Tuning an antibody against peptide methionine sulfoxide reductase

The starting design is an antibody Fv whose heavy chain (HC) and light chain (LC) lie across the strands and neighbouring loops of peptide methionine sulfoxide reductase from Actinomycetes. All structures and binding effects here are computed, and none is measured.

Target sequence: MPDEVDSAELAELLARVPDGWSRQSIDGSPWGVSRVEHVGGRSTTVTADELGGPGYLSANVWHTNEGLLLRPCEVPAEEVLRVLRALPPAGLTAADVRPE

Starting design: VH: QVQLVQSGAEVKKPGASVKVSCKAFGYTFTDSDIHWVRQAPGQGLEWVGWIEPYLDITNYAQKFQGRVTMTRDTSISTAYMELSRLRSDDTAVYYCARFSGAYYGLGIWGQGTMVTVSS VL: DIQMTQSPSSVSASVGDRVTIACRASESILIFLNWYQQRPGKAPQLLIYAARRLQSGVPSRFSGSGSGTDFTLTINSLQPEDFATYYCQQLYSDASTFGGGTKLEIK

Backbone model:
């Protein structure tokens, strides 16, 4: 089950993404990473946009009664998790740069 | 090949309801949201709403809240949009479109369903 | 709802011209701006996503730019098949909205 992830782990990974748009370094390359809440907070949308390169992905994290559910919408869950795991733990990033 | 195939044209009287179907082919139906967008003759595109078919969650434009219902049948990979209490300004082509997180947009569109409301 | 104001509403141009179409959001939508092309009698087709990225199969004469509230679509060296109506769309808020469209006509 390659797209299964523990809710507690997913919650920690999601917390690494600052609200709105921020510039992040992922594998030595600059990326625009964004976090947007939808449907009254029932869904958290994460996007990652490689600045100056071809990389782009997005996924929804749904807040269900049974925990967090990652729904990458045709993006491999492994790729989303790789990007999230590459971010520094919550509270270690400056997320004040606006998108270009 | 990935495609969305919609039900045929409908002619309705004011006050009736219409239910348009959108059958998905070539991908896992529950992996992507289905959006509904309409276009009145000679006019622009108007977003109606979406359904997330795995969780059966819907979100509607405020203009249609209370008149539109979006449903799906996952056993036949089909989404539906029902619009009730029709009036003449509901005359439009109704499109379904597949959302993809790979480009965060509507990349696959159905052929459209003309709904004509006339007395 | 976030209003998307598209300008101009129509433009006449010749094959080979460079055309720029503007789209303005009533509040910031970050980079969640898409561009669609619609030929008469056809469903819309996605051209540009994430404000600047070309959808697969879209010719490189199309480009998009902008972030926040102000966005542009540029068509360099207009071709006969480019005469169509163009729409921007925001997918930032729960209630998605389209711009009013720009009809590109042959001069």
């Amino acid at each position: 089950m390659p797209d299964e992830v523990d809710s507690a782990e997913l919650a920690e990974l999601l917390a690494r993404v600052p609200d709105g748009w921020s510039r992040q370094s992922i594998d030595g390359s600059p990326w625009g990473v964004s976090r947007v809440e939808h449907v009254g907070g029932r869904s958290t949308t994460v996007t990652a946009d490689e600045l100056g390169g071809p990389g782009y992905l997005s996924a929804n994290v749904w807040h269900t009664n049974e925990g967090l559910l990652l729904r990458p919408c045709e993006v491999p869950a492994e790729e989303v998790l790789r990007v999230l795991r590459a971010l520094p733990p919550a509270g270690l990033t400056a997320a004040d740069v606006r998108p270009e | 090949q990935v495609q969305l195939v919609q039900s045929g044209a409908e002619v309705k009287k004011p006050g009736a309801s219409v239910k348009v179907s959108c059958k998905a082919f070539g991908y896992t139906f529950t992996d992507s949201d289905i959006h509904w967008v309409r276009q009145a003759p000679g006019q622009g595109l108007e977003w109606v709403g979406w359904i997330e078919p795995y969780l059966d969650i819907t979100n509607y434009a405020q203009k249609f809240q209370g008149r539109v219902t979006m449903t799906r049948d996952t056993s036949i990979s089909t989404a539906y949009m029902e619009l009730s209490r029709l009036r003449s300004d509901d005359t439009a082509v109704y499109y379904c479109a597949r959302f993809s997180g790979a480009y965060y947009g509507l990349g696959i569109w159905g052929q459209g369903t003309m709904v004509t409301v006339s007395s | 709802d976030i209003q998307m104001t598209q300008s101009p509403s129509s433009v006449s141009a010749s094959v080979g011209d460079r055309v720029t179409i503007a789209c303005r959001a009533s509040e910031s939508i970050l980079i969640f701006l898409n561009w669609y092309q619609q030929r008469p009698g056809k469903a819309p087709q996605l051209l540009i996503y994430a404000a600047r990225r070309l959808q697969s199969g879209v010719p490189s004469r199309f480009s998009g730019s902008g972030s926040g509230t102000d966005f542009t679509l540029t068509i360099n060296s207009l071709q006969p098949e480019d005469f169509a109506t163009y729409y921007c769309q925001q997918l930032y808020s729960d209630a998605s909205t389209f711009g009013g469209g720009t009809k590109l006509e042959i001069k």

Residues are numbered sequentially along each chain, and those without HC or LC belong to the target. The HC loops meet Trp62, Leu69 and the stretch from Arg71 to Glu74, while the LC loops cover Trp21, Ser34 to Val39, and Asp49 to Tyr56.

Trial 1. Is binding lost with HC leucine 55 to phenylalanine, HC serine 100 to arginine and LC tyrosine 92 to phenylalanine? HC Leu55 touches Trp62 and Leu69, HC Ser100 hydrogen-bonds to Glu74, and LC Tyr92 meets Val36 and His38.

Result: Yes, predicted binding declines sharply. Both phenylalanines keep the old contacts and HC Arg100 forms a salt bridge with Glu74, but HC Gly101 loses its hydrogen bonds to Ser58. The bulky arginine may displace its loop, though the mutations are not separated.

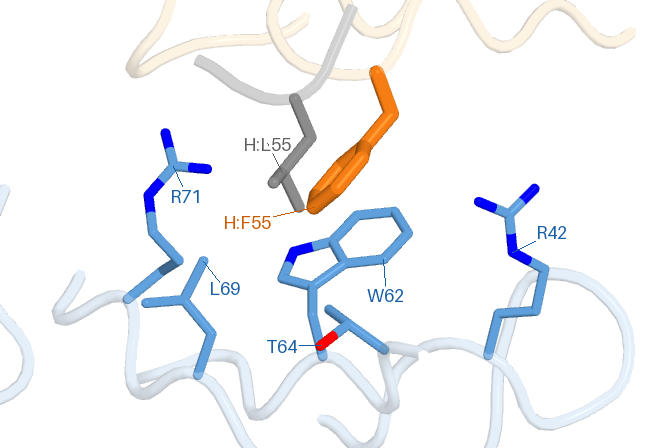
HC leucine 55 (gray) to phenylalanine (orange), with the target's Trp62, Thr64 and Leu69 (blue). Only one of the repeated predictions is pictured each time, with dashes for its possible hydrogen bonds; the text follows the consensus of the predictions, so the two can differ.

Trial 2. True or false: HC tyrosine 27 to asparagine, LC leucine 30 to threonine and LC tyrosine 49 to lysine would cost some binding? HC Tyr27 grazes Glu74, LC Leu30 rests on Gly20 and Trp21, and LC Tyr49 lies against Tyr56.

Result: True, much of the predicted binding is lost. HC Asn27 still grazes Glu74, LC Thr30 only brushes Trp21, and LC Lys49 leaves Tyr56. Poorer cover for these two aromatic rings is a plausible cause.

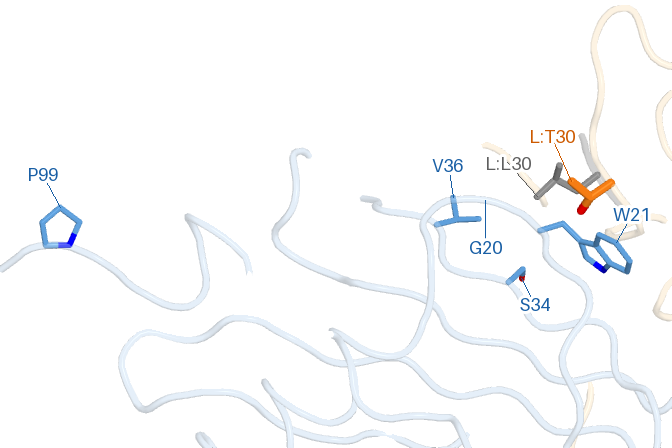
LC leucine 30 to threonine, with Gly20 and Trp21.

Trial 3. How does HC threonine 30 to tyrosine compare with the best design so far? The threonine hydrogen-bonds to Arg71 through its backbone.

Result: It is predicted to bind about as well. HC Tyr30 makes the same bond, probably because a backbone contact asks little of the side chain.

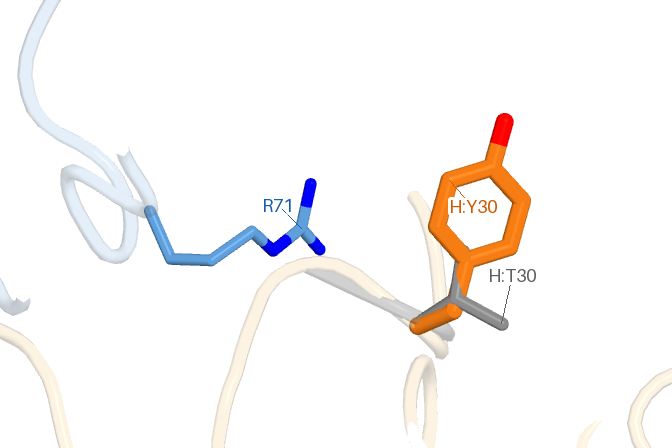
HC threonine 30 to tyrosine, with Arg71.

Trial 4. Is binding lost with LC arginine 52 to histidine, LC arginine 53 to isoleucine and LC tyrosine 92 to isoleucine? Both arginines pair with Asp49 and bond to the backbone just beyond it, while LC Tyr92 meets Val36 and His38.

Result: Yes, predicted binding falls steeply. The variant cannot be placed reliably, so its contacts are unknown. Removing both positive partners of Asp49 is a likely contributor.

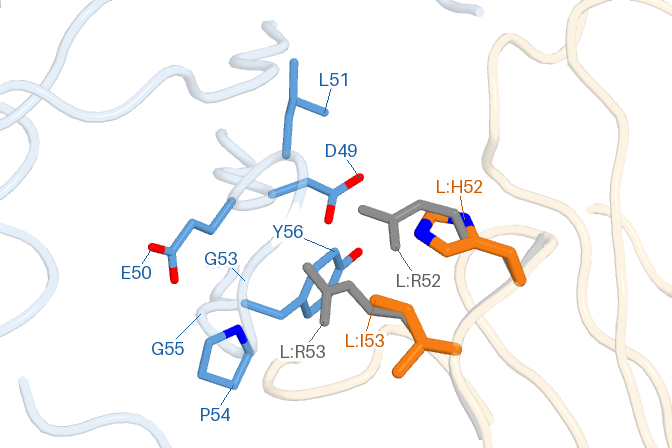
LC arginine 52 to histidine and LC arginine 53 to isoleucine, overlaid on the earlier pose beside Asp49 and Tyr56.

Trial 5. True or false: LC aspartate 94 to tryptophan would cost some binding? The aspartate touches His38 and hydrogen-bonds to the Val39 backbone.

Result: True, the computed loss is large. LC Trp94 reaches His38, Val39, Ser43 and Trp62, but the Val39 bond disappears, as does the bond from LC Tyr92 to His38. Extra bulk seems a poor trade for these polar links.

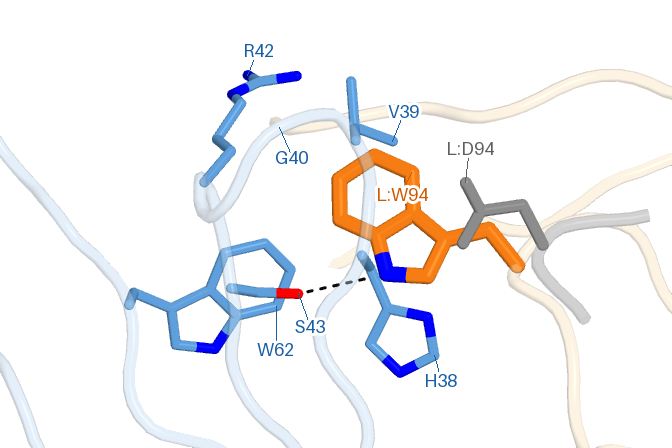
LC aspartate 94 to tryptophan, with His38, Val39 and Trp62.

Trial 6. How does binding change with HC serine 32 to glycine, HC tyrosine 103 to asparagine and LC arginine 53 to lysine? HC Ser32 bonds to Glu74 and HC Tyr103 grazes Tyr56. LC Arg53 engages Asp49, Tyr56 and the backbones of Glu50, Gly53, Pro54 and Gly55.

Result: Predicted binding is weaker. HC Gly32 and HC Asn103 make only glancing contact. LC Lys53 keeps the salt bridge but loses Pro54 and Tyr56, suggesting that arginine's broad, flat tip offers more than charge.

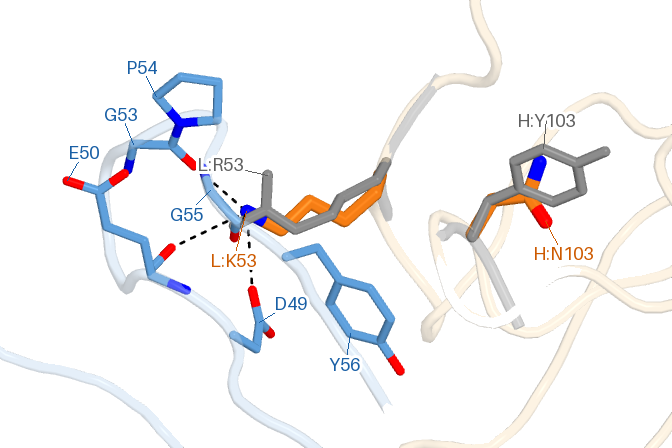
LC arginine 53 to lysine and HC tyrosine 103 to asparagine, with Asp49, Pro54 and Tyr56.

Trial 7. Is binding lost with HC tryptophan 50 to serine? The tryptophan leans on Val39.

Result: No, predicted binding is roughly preserved. HC Ser50 makes no lasting contact, but HC Ile57 and LC Asp94 now press against Val39, which may compensate.

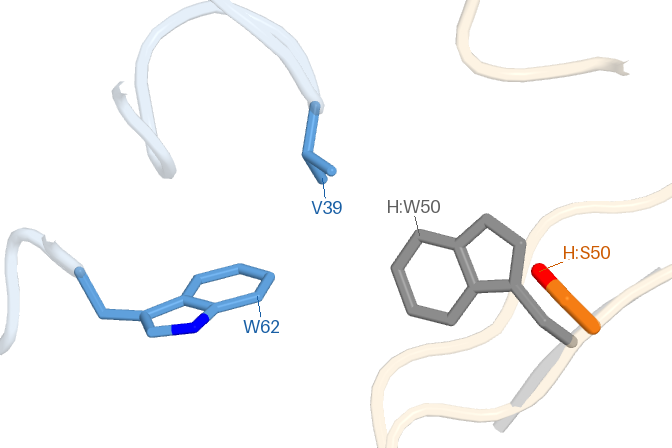
HC tryptophan 50 to serine, with Val39 and Trp62.

Trial 8. True or false: HC tyrosine 54 to glycine, HC glycine 101 to serine and LC arginine 52 to lysine would cost some binding? HC Tyr54 covers Leu69 and Arg71, HC Gly101 bonds backbone to backbone with Ser58 and Cys73, and LC Arg52 holds Asp49 and Glu50.

Result: True, modelled binding drops greatly. HC Gly54 loses contact, HC Ser101 keeps only a bond to Ser58, and LC Lys52 scarcely reaches Asp49. The missing ring and salt bridge could both matter.

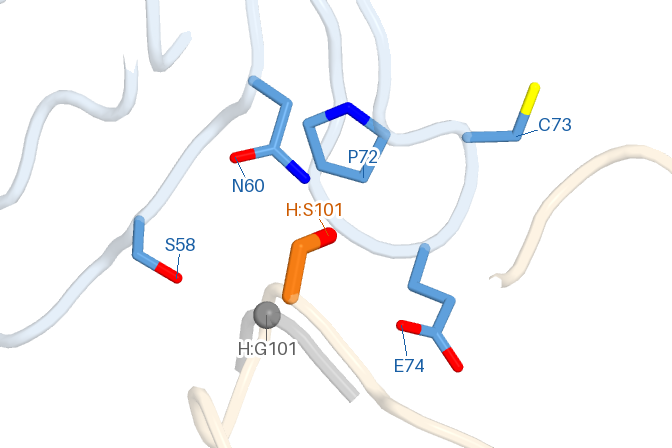
HC glycine 101 to serine, with Ser58 and Cys73.

Trial 9. How does binding change with HC tryptophan 50 to tyrosine, LC phenylalanine 32 to threonine and LC arginine 53 to leucine? HC Trp50 touches Val39, LC Phe32 covers Ser34, Val36 and Thr47, and LC Arg53 spans Asp49 to Tyr56.

Result: Predicted binding is far weaker, and no dependable pose emerges. Leucine cannot supply arginine's polar bonds and threonine is much smaller than phenylalanine, so either may contribute.

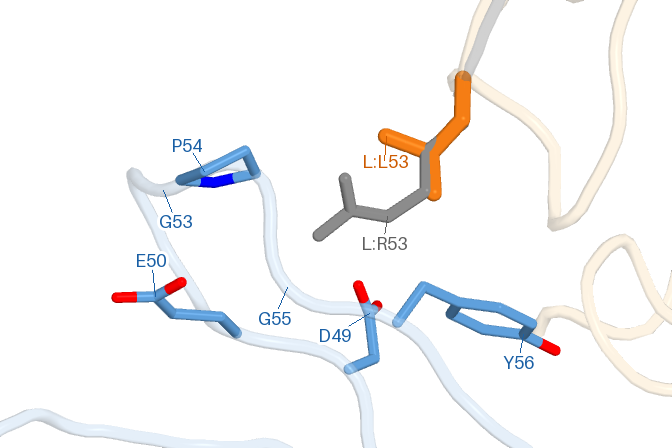
LC arginine 53 to leucine, overlaid on the earlier pose beside Asp49 and Tyr56.

Trial 10. Is binding lost with HC aspartate 31 to phenylalanine? The aspartate forms a salt bridge with Arg71.

Result: Yes, predicted binding declines. HC Phe31 merely skims Arg71 and Cys73, so a large nonpolar ring apparently finds little to settle against.

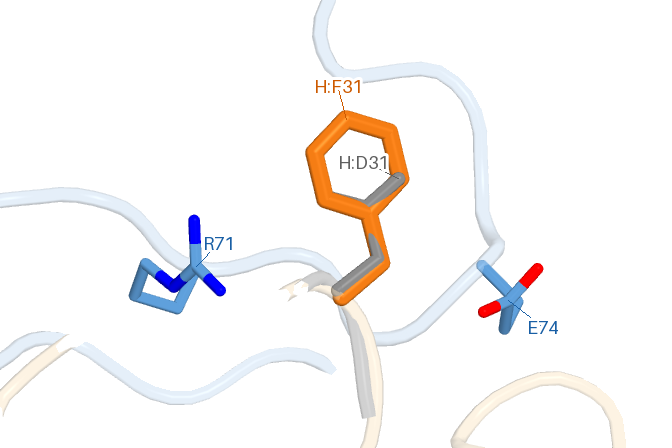
HC aspartate 31 to phenylalanine, with Arg71 and Glu74.

Trial 11. True or false: HC aspartate 31 to glutamine, changing that same partner of Arg71, would cost some binding?

Result: False, predicted binding stays about level. HC Gln31 lightly touches Arg71, Cys73 and Glu74 without a salt bridge. Phenylalanine's penalty therefore probably involves its bulk or nonpolar character, beyond the missing charge.

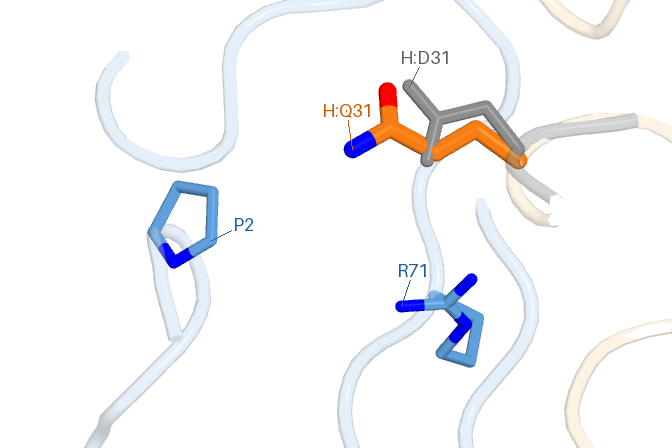
HC aspartate 31 to glutamine, with Pro2 and Arg71.

Trial 12. How does LC tyrosine 49 to phenylalanine compare with the best design so far? This framework tyrosine lies against Tyr56.

Result: It is expected to bind much the same. LC Phe49 keeps the contact, suggesting that the ring does the work and the hydroxyl is dispensable.

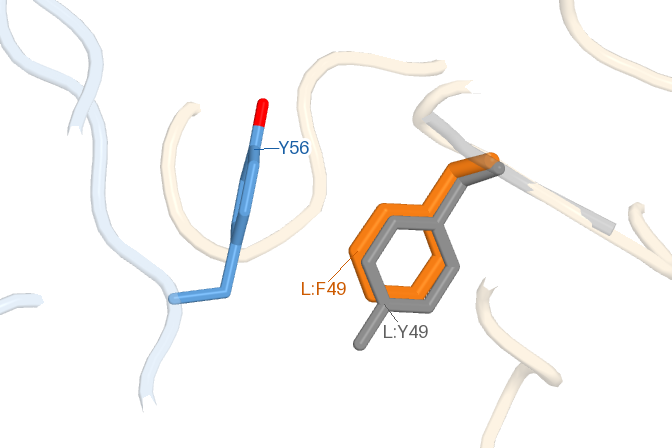
LC tyrosine 49 to phenylalanine, with Tyr56.

Trial 13. Is binding lost with HC leucine 55 to isoleucine, HC glycine 101 to serine and LC aspartate 94 to glutamate? HC Leu55 touches Trp62 and Leu69, HC Gly101 bonds to Ser58 and Cys73, and LC Asp94 meets His38 and Val39.

Result: Yes, predicted binding declines sharply. LC Glu94 adds a bond to Gly40, but HC Ile55 loses Leu69, and HC Ser101 bonds to Ser58 and Cys73 without the backbone pairing. Even conservative changes may unsettle the fit when combined.

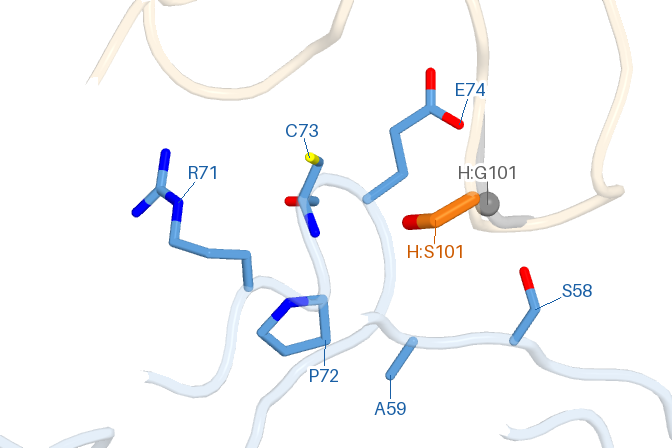
HC glycine 101 to serine, with Ser58, Pro72 and Cys73.

Trial 14. True or false: HC alanine 102 to tyrosine would cost some binding? The alanine grazes Tyr56, Cys73 and Val75.

Result: False, computed binding is about the same. HC Tyr102 rests on Glu74 and Val75 while HC Ser32 loses its bond to Glu74, so gains and losses may cancel.

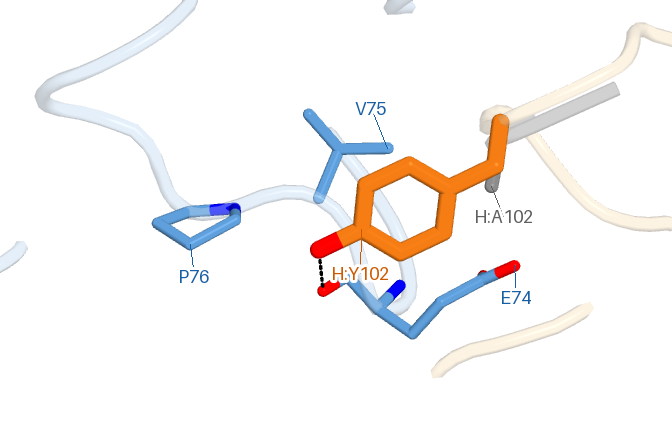
HC alanine 102 to tyrosine, with Glu74 and Val75.

Trial 15. How does binding change with HC tyrosine 104 to serine, LC arginine 52 to histidine and LC arginine 53 to tryptophan? HC Tyr104 covers Thr45 and Tyr56, and both arginines pair with Asp49.

Result: Predicted binding is much weaker, and the pose is too uncertain to read. Losing the arginines is again a plausible cause, as is losing the tyrosine ring. No mutation has been kept, so the starting design remains the best design so far.

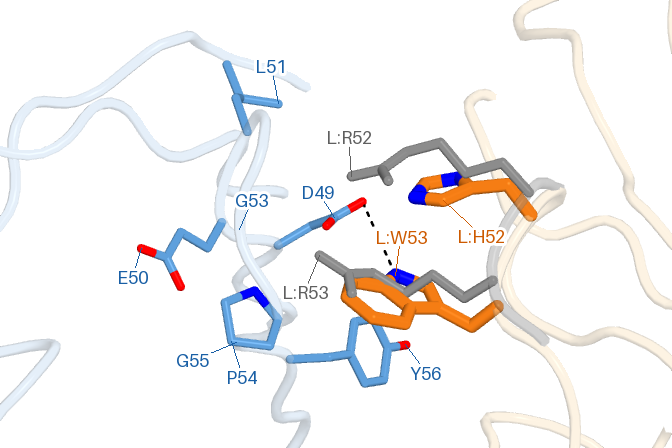
LC arginine 52 to histidine and LC arginine 53 to tryptophan, with Asp49 and Tyr56.

Trial 16. Is binding lost with HC glycine 101 to serine, LC leucine 30 to isoleucine and LC isoleucine 31 to glycine? HC Gly101 bonds to Ser58 and Cys73, LC Leu30 touches Gly20 and Trp21, and LC Ile31 sits against Asp49.

Result: No, predicted binding is gained, and all three mutations carry forward. HC Ser101 keeps the Ser58 bonds, nestles against Ser58 and Cys73, and bonds to the Glu74 backbone. LC Ile30 preserves the old contacts, while LC Gly31 withdraws from Asp49. Clearing a nonpolar group from beside that charge may help, as may the serine's fit. None earns sole credit, and the same serine appears in two variants predicted to be far weaker, where its backbone pairing with Ser58 is absent.

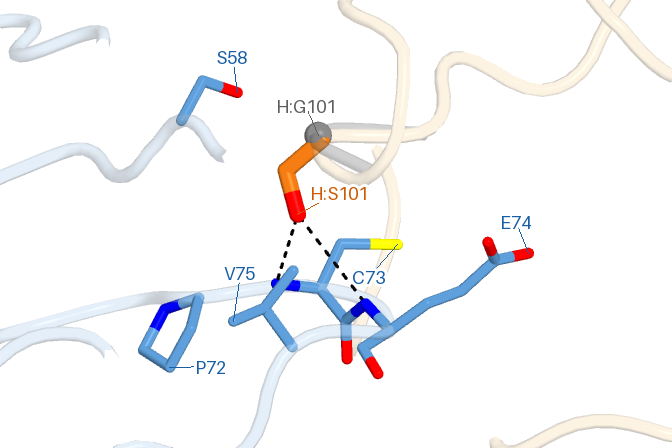
HC glycine 101 to serine, with Ser58, Cys73 and Glu74.

Trial 17. True or false: HC serine 32 to glycine would cost some binding? In the best design so far, this serine only brushes Cys73.

Result: False, predicted binding improves, and the mutation is kept. HC Gly32 remains marginal, but HC Ser101 gains contact with Pro72 and backbone pairing with Cys73. Removing the side chain may give the neighbouring loop room to settle. The loss in trial 6 may thus reflect the accompanying mutations or the different background.

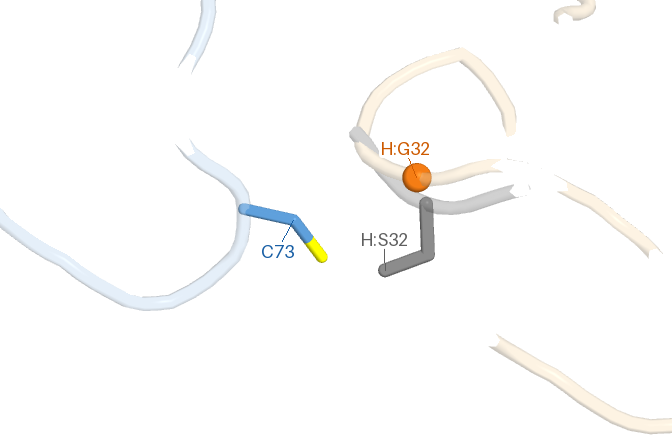
HC serine 32 to glycine, with Cys73.

Trial 18. How does HC glutamate 52 to aspartate compare with the best design so far? The glutamate lies against Trp62.

Result: It is predicted to bind far more weakly and is dropped. HC Asp52 leaves Trp62 and pairs with Arg71, which loses its bridge to HC Asp31. HC Leu55 also loses Leu69, and HC Ile57 loses Arg42. The shorter acid may pull its loop out of position.

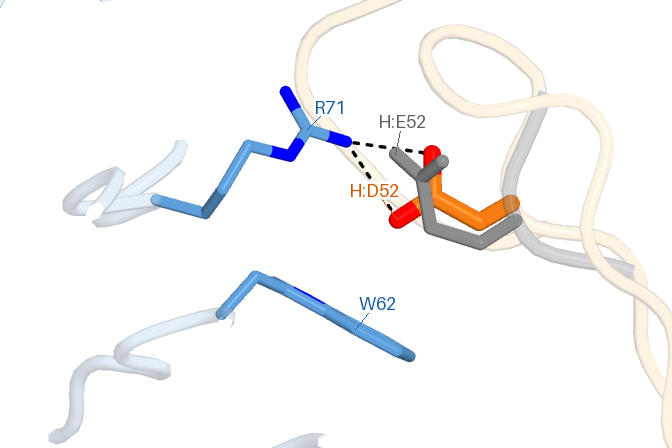
HC glutamate 52 to aspartate, with Trp62 and Arg71.

The best design overall comes from trial 17. It combines HC serine 32 to glycine, HC glycine 101 to serine, LC leucine 30 to isoleucine and LC isoleucine 31 to glycine. It is predicted to bind far better than the start, with a confidently modelled interface.

Final design: VH: QVQLVQSGAEVKKPGASVKVSCKAFGYTFTDGDIHWVRQAPGQGLEWVGWIEPYLDITNYAQKFQGRVTMTRDTSISTAYMELSRLRSDDTAVYYCARFSSAYYGLGIWGQGTMVTVSS VL: DIQMTQSPSSVSASVGDRVTIACRASESIIGFLNWYQQRPGKAPQLLIYAARRLQSGVPSRFSGSGSGTDFTLTINSLQPEDFATYYCQQLYSDASTFGGGTKLEIK

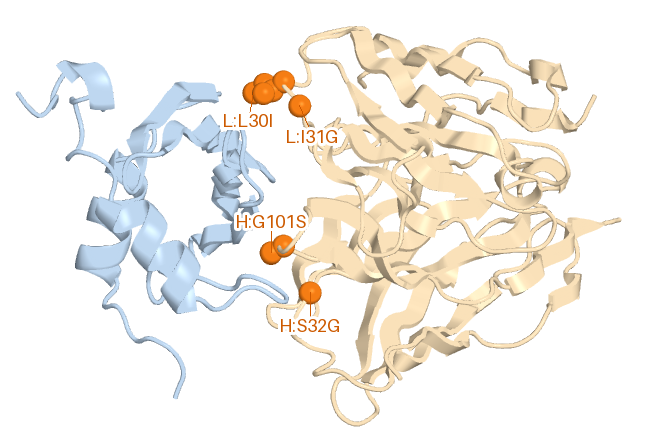
The final complex, with the target pale blue, the binder pale orange and side chains that differ from the start as orange spheres.

What does this target want from a binder? The predictions favor LC Arg52 and LC Arg53 facing Asp49 and the backbone beyond it, although these residues are changed only alongside others. They also favor HC Ser101 pairing its backbone with Ser58 and Cys73, apparently helped by a small HC Gly32, while HC Arg98 and HC Ser100 hold Glu74.

Around these polar anchors, the favored design sets HC Tyr104 and an aromatic ring at LC position 49 against Tyr56, LC Phe32 over Val36, and LC Ile30 against Trp21 with LC Gly31 beside it. HC Tyr54 and HC Leu55 provide nonpolar cover around Leu69, HC Glu52 has the length to lie against Trp62, and LC Asp94 bonds to the Val39 backbone. HC positions 30, 50 and 102 tolerate the single mutations tried.

The predictions argue against phenylalanine at HC position 31, aspartate at HC position 52 and tryptophan at LC position 94. More broadly, they disfavor adding a salt bridge or a bulky contact at the expense of existing backbone bonds and packing.